# Designing a minibinder against 8-oxo-dGTP diphosphatase

The target is 8-oxo-dGTP diphosphatase from Candidatus Pelagibacterales.

Target sequence: MKIIYVSSCLLKKSNKVLITSRPKGKFLSGFWELPGGKLFNNESFEDCAVRELYEEIGVNINKTDLKNIDLITHRYKKNIIVMMIYLVEYWSGKIKLKEKQQLNWINAKQTKQFNFLPGSQMVFDRIYENYYKFFK

Starting binder: SLIRKAISLLRSLDGSESKLERLLSAVIKLAEELEDEEIAERLIQAAAKVFSSAKQAPNNGSSGRRAFRKNQRELIDLLTSIAAEEQ

Predicted structure:
């Protein structure tokens, strides 16, 4: 068994959050996820969030603007994924697709129109009970 | 021990982010040391429920506070069970 640590971010603009697709032609093409990724050795969840957002979508975040709103876990094969969820309302820089992916801004009602990777799906499954106030 | 540290943090938990982070760190370290993968996963899941309900409690009133206390008790019970088996 291996424990894998992940930071994932809900970038919020008005009542919408940013989602990104898996690139066409890659594994799990057609699935969507929240921006984020795995921690490096000796990396904090906050540092990981800042790094991954810059790498994936080109935005700069101050760590003090990361709002920790949830922690979720799930099993993937023999691994346990521990995923810290941050709400992000402020960033600088223009959002740029750094990889061959698509992006969408979605509200709570639109979440059912997309197939999410398991961790991101768990976040959106909670949206009406736990996160709803952040979209108003 | 890590178990005693985690129980102490749980009993003094006041919703502060610092105590939650220290609790999570201690539980994860304990889970990584356990040979029983099923127990380690249950431990991590229980800690995640404490963390999540602590974040939700201020927004959900008395129902949220009850969920938080329930999750605290469940994690304490699991940690106590693990400690008993190690003896």
């Amino acid at each position: 068994m291996k424990i894998i640590y992940v930071s994932s971010c809900l970038l919020k603009k008005s009542n919408k959050v940013l989602i990104t697709s898996r690139p066409k032609g890659k594994f799990l093409s057609g699935f969507w996820e929240l921006p984020g990724g795995k921690l490096f050795n000796n990396e904090s969840f906050e540092d990981c969030a800042v790094r991954e957002l810059y790498e994936e979508i080109g935005v700069n975040i101050n760590k003090t603007d990361l709002k920790n709103i949830d922690l979720i876990t799930h099993r993937y094969k023999k691994n346990i994924i521990v995923m810290m969820i941050y709400l992000v309302e402020y960033w600088s820089g223009k959002i740029k697709l750094k990889e061959k992916q698509q992006l969408n801004w979605i509200n709570a009602k639109q979440t059912k129109q997309f197939n999410f990777l398991p961790g991101s799906q768990m976040v959106f499954d909670r949206i009406y009970e736990n996160y709803y106030k952040f979209f108003k | 021990s890590l178990i005693r540290k985690a129980i102490s943090l749980l009993r003094s938990l006041d919703g502060s982010e610092s105590k939650l982070e220290r609790l999570l760190s201690a539980v994860i370290k304990l889970a990584e040391e356990l040979e029983d993968e099923e127990i380690a996963e249950r431990l991590i899941q229980a800690a995640a429920k404490v963390f999540s309900s602590a974040k939700q409690a201020p927004n959900n009133g008395s129902s949220g506070r009850r969920a938080f206390r329930k999750n605290q008790r469940e994690l304490i019970d699991l940690l106590t069970s693990i400690a008993a088996e190690e003896q």

Every structure and outcome here is a model's prediction, with no experiment behind it.

## Mutant 1

Problem: Is the A48L/K55V mutant better than the starting binder, worse, or tied?

Solution: Far worse, by prediction. The binder docks differently. In its third helix, position 48 trades target L71 for T73, while 55 leaves target N68 and I69 for L71 and M84. Either change could be responsible.

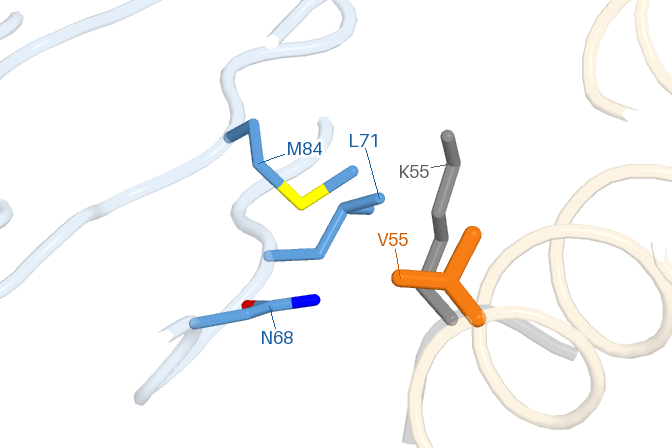
K55V near target N68, L71 and M84, with the old binder overlaid on the new pose (old side chain gray, new orange, target residues blue). Throughout, dashed lines are the polar contacts of just the one model drawn; the text goes by what most predictions agree on, which may be fewer bonds.

## Mutant 2

Problem: How does K55Q rate as a change to binding?

Solution: Harmful, most likely. Lysine lies against target N68 and I69, whereas glutamine only grazes N68. The shorter, polar side chain probably offers this strand too little nonpolar surface.

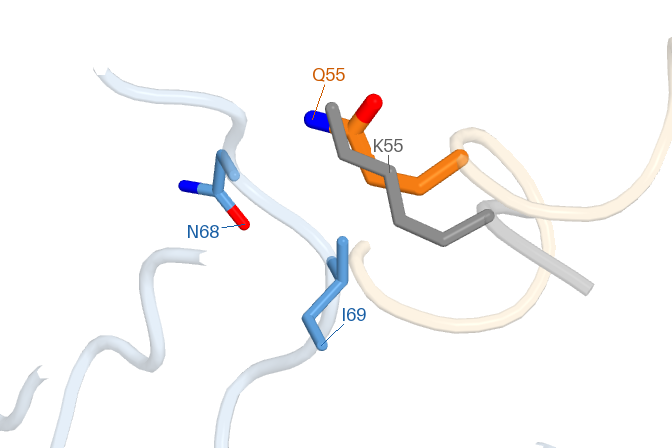
K55Q with target N68 and I69.

## Mutant 3

Problem: Does E41R/K55R compromise binding?

Solution: Yes, severely, the model predicts, and it finds no reliable pose. Binder E41 normally forms a salt bridge with target R75 and touches I80. Arginine there would face a like charge, a plausible cause, though K55R may contribute.

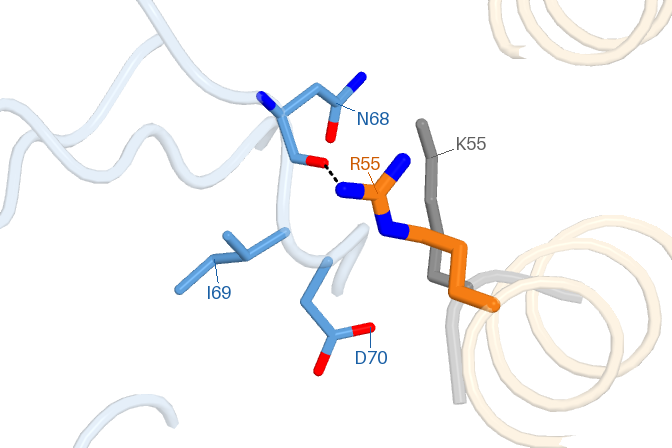
K55R with target N68, I69 and D70.

## Mutant 4

Problem: Will F51V let the binder engage the target more strongly?

Solution: No, far less strongly in the prediction, with no dependable docking. The third helix's F51 covers target N68, L71 and M84. Valine is also hydrophobic, but presumably too short to fill that space.

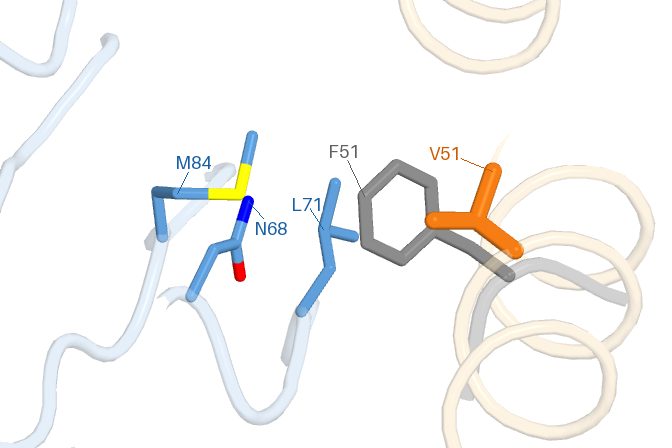
F51V with target N68, L71 and M84.

## Mutant 5

Problem: Better, worse or tie for E32R/K55E?

Solution: Much worse, as computed, and the pose is uncertain. E32, in the second helix, normally touches target I3 and hydrogen-bonds to Y5. Arginine could break that bond, while E55 would put negative charge near target D70. The effects cannot be separated.

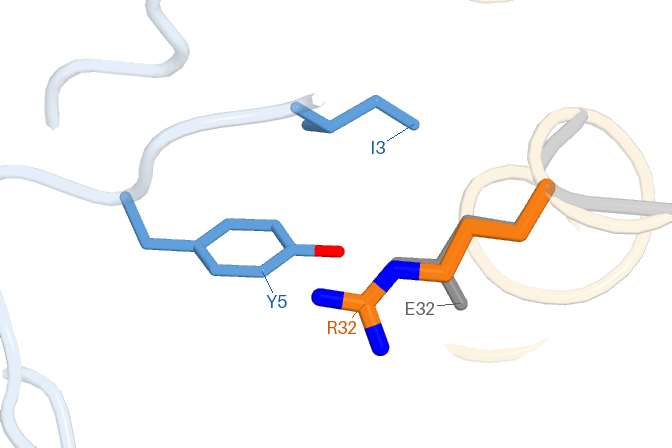
E32R with target I3 and Y5, the mutant overlaid on the earlier pose.

## Mutant 6

Problem: What is the verdict on K55L?

Solution: Beneficial, most likely. Leucine keeps the contacts with target N68 and I69 and adds D70, although binder F51 loses touch with N68. Nonpolar bulk seems to suit this stretch of strand better than a charged tip. This mutant becomes the baseline.

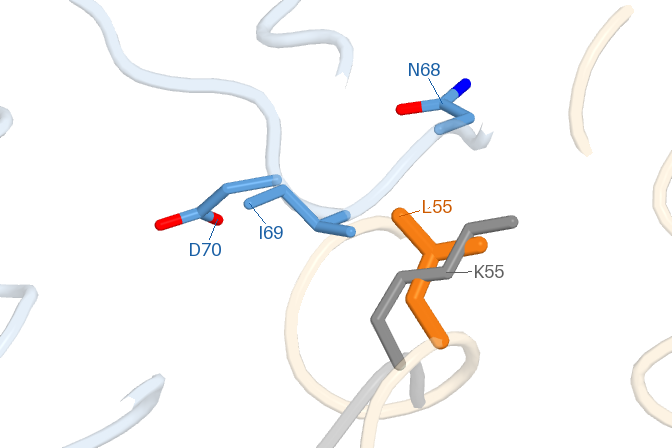
K55L with target N68, I69 and D70.

## Mutant 7

Problem: Does F51Y/N59L weaken binding?

Solution: No, it is predicted to strengthen it. Tyrosine keeps the ring against target L71 and M84 and adds a hydrogen bond to N68. Farther along the helix, N59 rested against target K133; L59 meets the hydrophobic F134 and makes a backbone hydrogen bond to K133. Either change may help, and both enter the baseline.

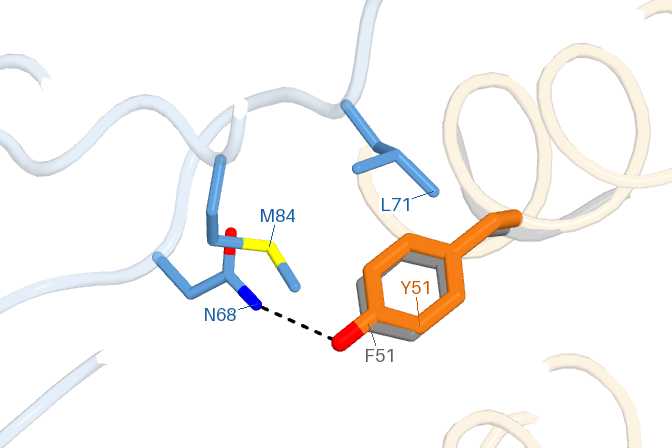
F51Y with target N68, L71 and M84.

## Mutant 8

Problem: Will I44R give a tighter hold on the target?

Solution: No, a far weaker one is expected, and no convincing pose emerges. Binder I44 sits against target I3 and I80. Arginine would probably bury a charge in this hydrophobic patch, close to target R75.

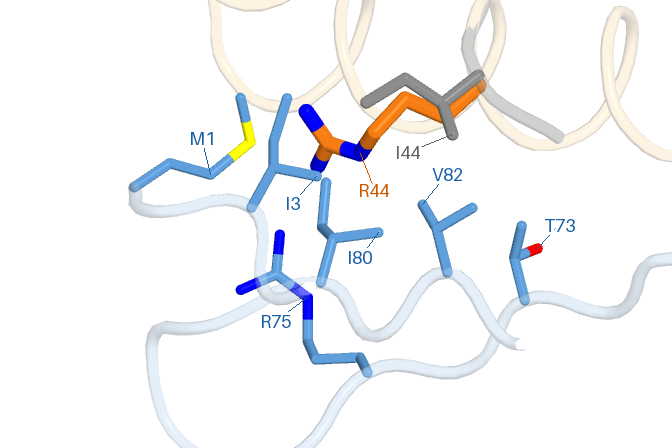
I44R with target M1, I3, T73, R75, I80 and V82, the mutant overlaid on the earlier pose.

## Mutant 9

Problem: Does A31K/A40E/E41I/L55K beat, trail or tie the baseline?

Solution: It trails badly in the prediction. Binder K31 reaches target I3, E40 brushes it, I41 touches M1 and I80, and K55 hydrogen-bonds to N68. However, the salt bridge to target R75 disappears, along with the contacts of binder E32 with I3, I44 with I80, and L59's backbone with K133. These losses apparently outweigh the gains.

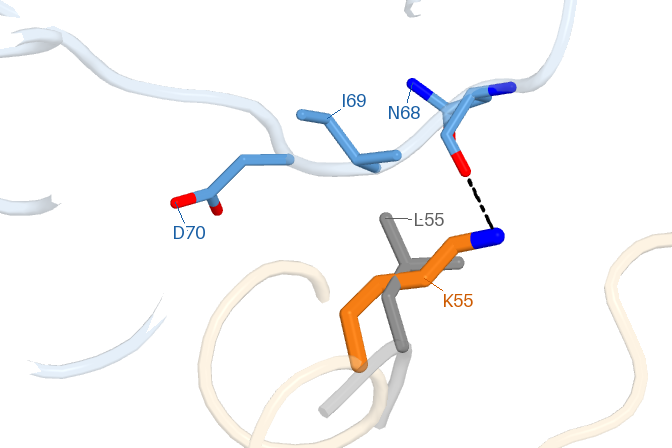
L55K with target N68, I69 and D70.

## Mutant 10

Problem: How does E37W/N60W rate?

Solution: Neutral, most likely. Binder W37 touches target M1 and R75 but gives up glutamate's hydrogen bond to the M1 backbone. W60 newly reaches target N130 and K133. Binder S52 gains a bond to the target's L71 backbone, while L55 loses D70. Gains and losses may cancel, and the baseline stays.

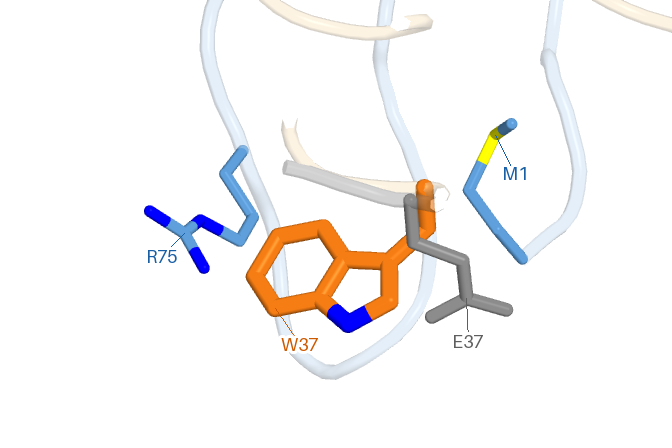
E37W with target M1 and R75.

## Mutant 11

Problem: Does I39K/A40I/I44L/R73N compromise binding?

Solution: It doesn't; predicted binding improves. Where A40 only skimmed target M1, I40 rests against M1 and I3. L44 keeps target I3 and I80 and adds V82. Binder positions 39 and 73 make no lasting contact before or after. Fuller hydrophobic packing plausibly offsets the loss of E32's contact with I3 and E37's bond to M1, though no change is tested alone. All four join the baseline.

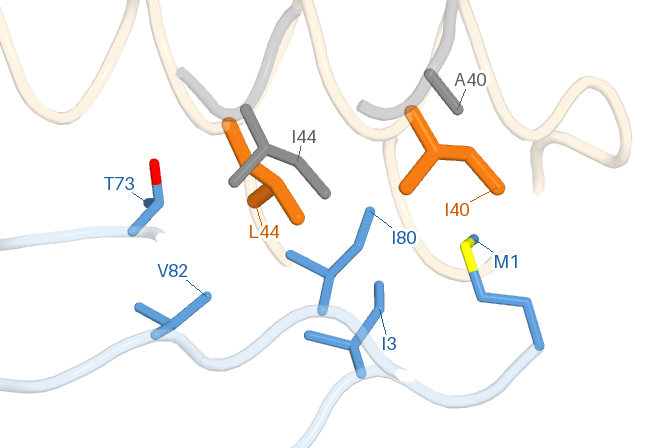
I44L and A40I with target M1, I3, T73, I80 and V82.

## Mutant 12

Problem: Will E17P/E37Q/A48V/Q56N make the binder engage more strongly?

Solution: No, about as strongly, by prediction. Binder V48 extends from target L71 to I72 and T73, and Q45 also reaches T73. Q37 keeps target M1, N56 brushes I69, D70 and N130, and P17 drops a faint contact with N68. The added contacts bring no clear benefit, so the baseline stands.

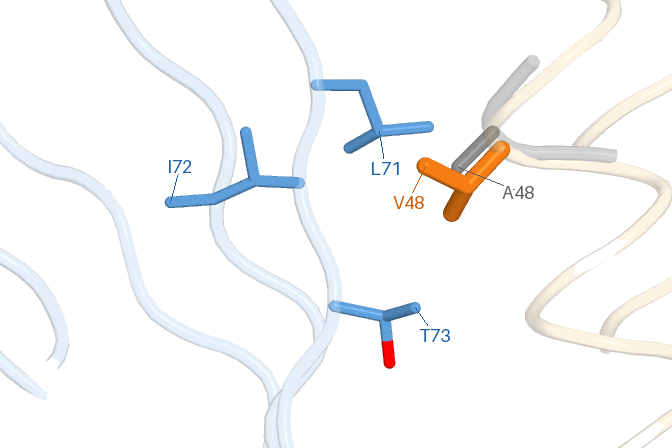
A48V with target L71, I72 and T73.

## Mutant 13

Problem: Is L24F/E37R/E41D/S52K better, worse or a tie?

Solution: Far worse in the model, which cannot place the binder reliably. Aspartate may be too short to bridge to target R75, and R37 brings positive charge nearby. S52K removes the hydroxyl that bonds to target D70, and F24 could crowd L71. Any of these might be the cause.

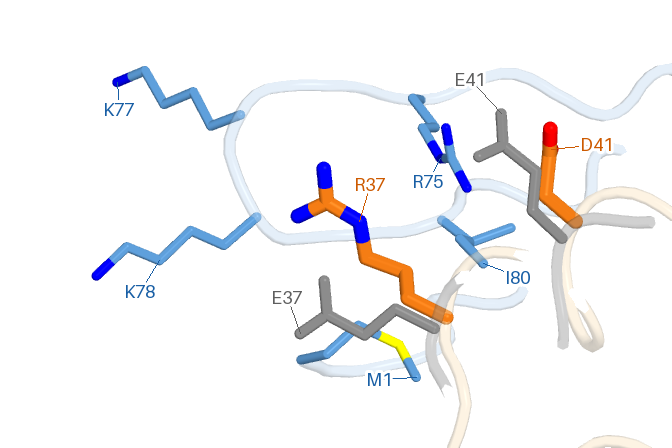
E37R and E41D with target M1, R75, K77, K78 and I80.

## Mutant 14

Problem: How should E38P be rated for binding?

Solution: Neutral, most likely. Neither residue keeps contact with the target, and proline is probably tolerated because it falls near the third helix's start. Binder E37 regains its bond to the target's M1 backbone, but the baseline is retained.

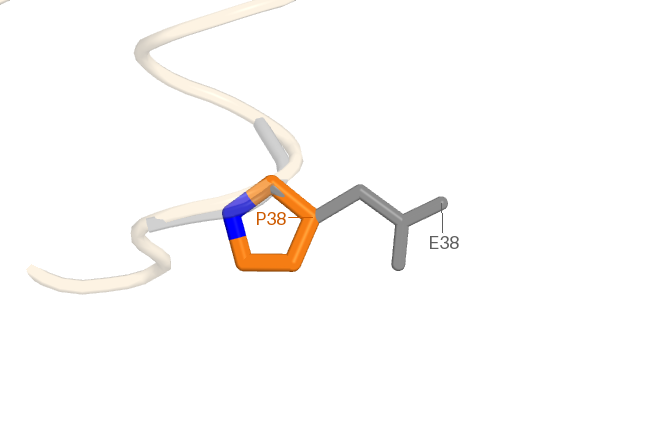
E38P, with no target residue close enough to draw.

## Mutant 15

Problem: Does V27I/E35A impair binding?

Solution: No, modelled binding is intact, at about the same level. Binder position 27, in the second helix, and 35, in the following loop, stay off the target. E37's bond to target M1 again returns without clear gain, and neither change is kept.

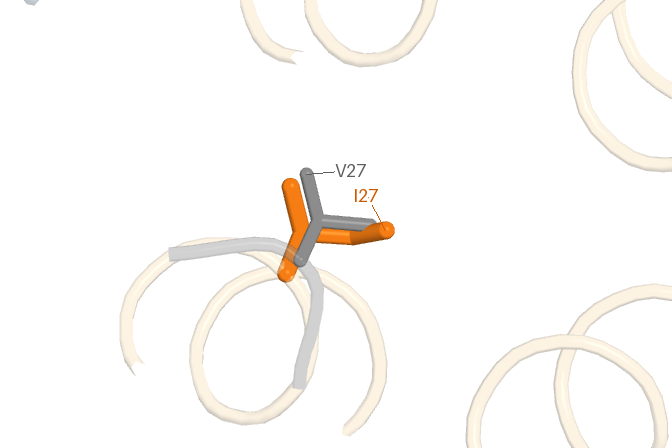
V27I, with no target residue near enough to show.

## Mutant 16

Problem: Will K19A/E35A strengthen the interaction?

Solution: No, it is expected to stay about the same. The changes remove binder charges that have no steady partner on the target, which probably explains the small effect. E37 bonds to target M1 here too. The baseline holds.

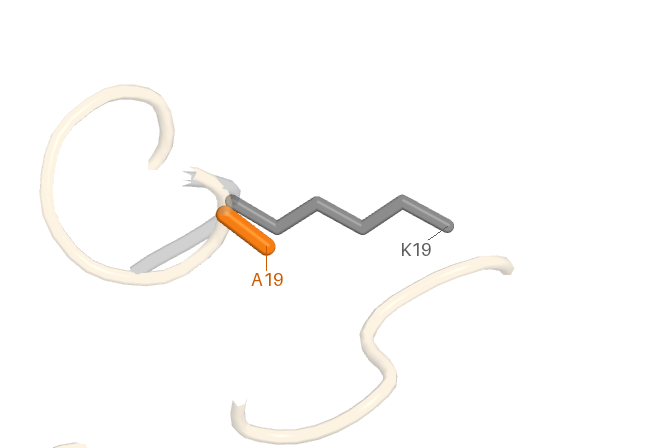
K19A, with no target residue in drawing range.

## Mutant 17

Problem: Better, worse or tie for L24M/I40Y/E41F/A48Y?

Solution: Far worse, as predicted, with no trustworthy pose. E41F removes the salt bridge to target R75. Tyrosines may overfill the spaces beside target M1 and I3 (position 40) and L71 (position 48), while L24M alters another L71 contact. The blame cannot be assigned to one change.

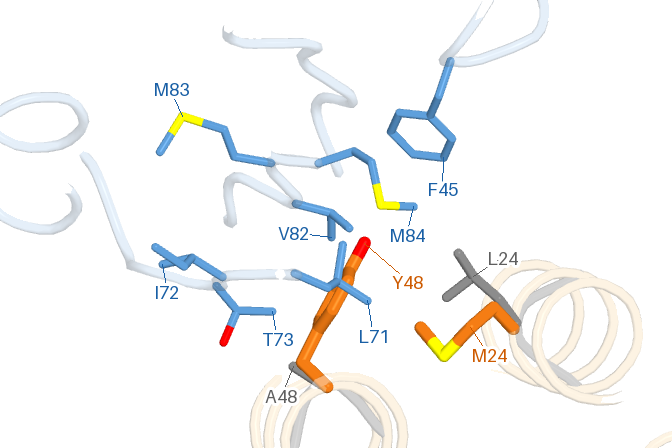
A48Y and L24M with target F45, L71, I72, T73, V82, M83 and M84, the mutant overlaid on the earlier pose.

## Mutant 18

Problem: How does E32K/E37D/L44A/Y51F rate?

Solution: Very harmful, most likely. Binder K32 loses the hydrogen bond to target Y5, and F51 the one to N68. A44 leaves target I3 and only grazes T73, I80 and V82, while L24 shifts from target L71 to F45. D37's bond to the target's M1 backbone seems insufficient to compensate.

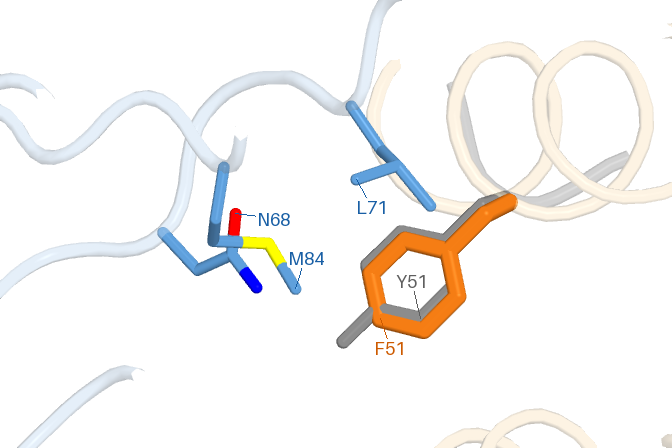
Y51F with target N68, L71 and M84.

## What the target wants

Mutant 11 is the best design overall and is predicted to bind far better than the start. It carries I39K, A40I, I44L, F51Y, K55L, N59L and R73N.

Final binder: SLIRKAISLLRSLDGSESKLERLLSAVIKLAEELEDEEKIERLLQAAAKVYSSALQAPLNGSSGRRAFRKNQNELIDLLTSIAAEEQ

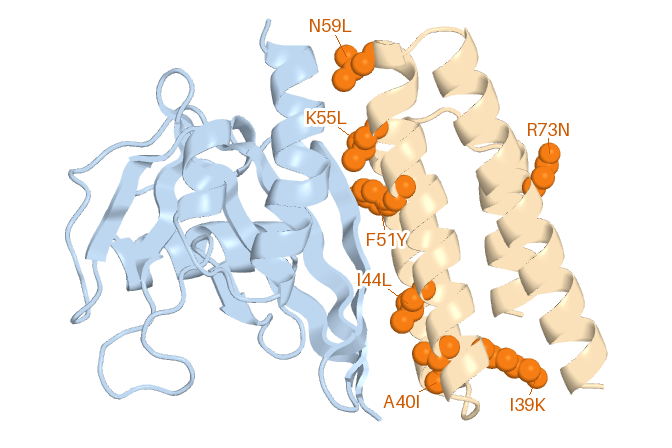
The final complex, with the target pale blue, the binder pale orange and side chains that differ from the start as orange spheres.

The predictions favor a largely hydrophobic face on the binder's third helix, laid across the target's strands. Binder I40 and L44 cover target M1, I3, I80 and V82. Position 51 needs a large ring over target L71 and M84, with tyrosine also bonding to N68. Leucine suits 55, along target N68 to D70, and 59, beside F134. Position 48 fits as alanine or valine against target L71. From the second helix, L24 and I28 meet target L71 and Y5.

The favored designs also keep their polar pairings: binder E41 with target R75, E32 with Y5, and S52 with D70. Binder E21 remains near the like-charged target E46, and no mutant tests it.

The clearest changes to avoid are arginine at 44, valine at 51 and glutamine at 55. Replacing E32, E41 or S52, or putting leucine or tyrosine at 48, also looks risky, though that evidence comes only from combined changes. The changes tried away from the interface make little predicted difference on their own.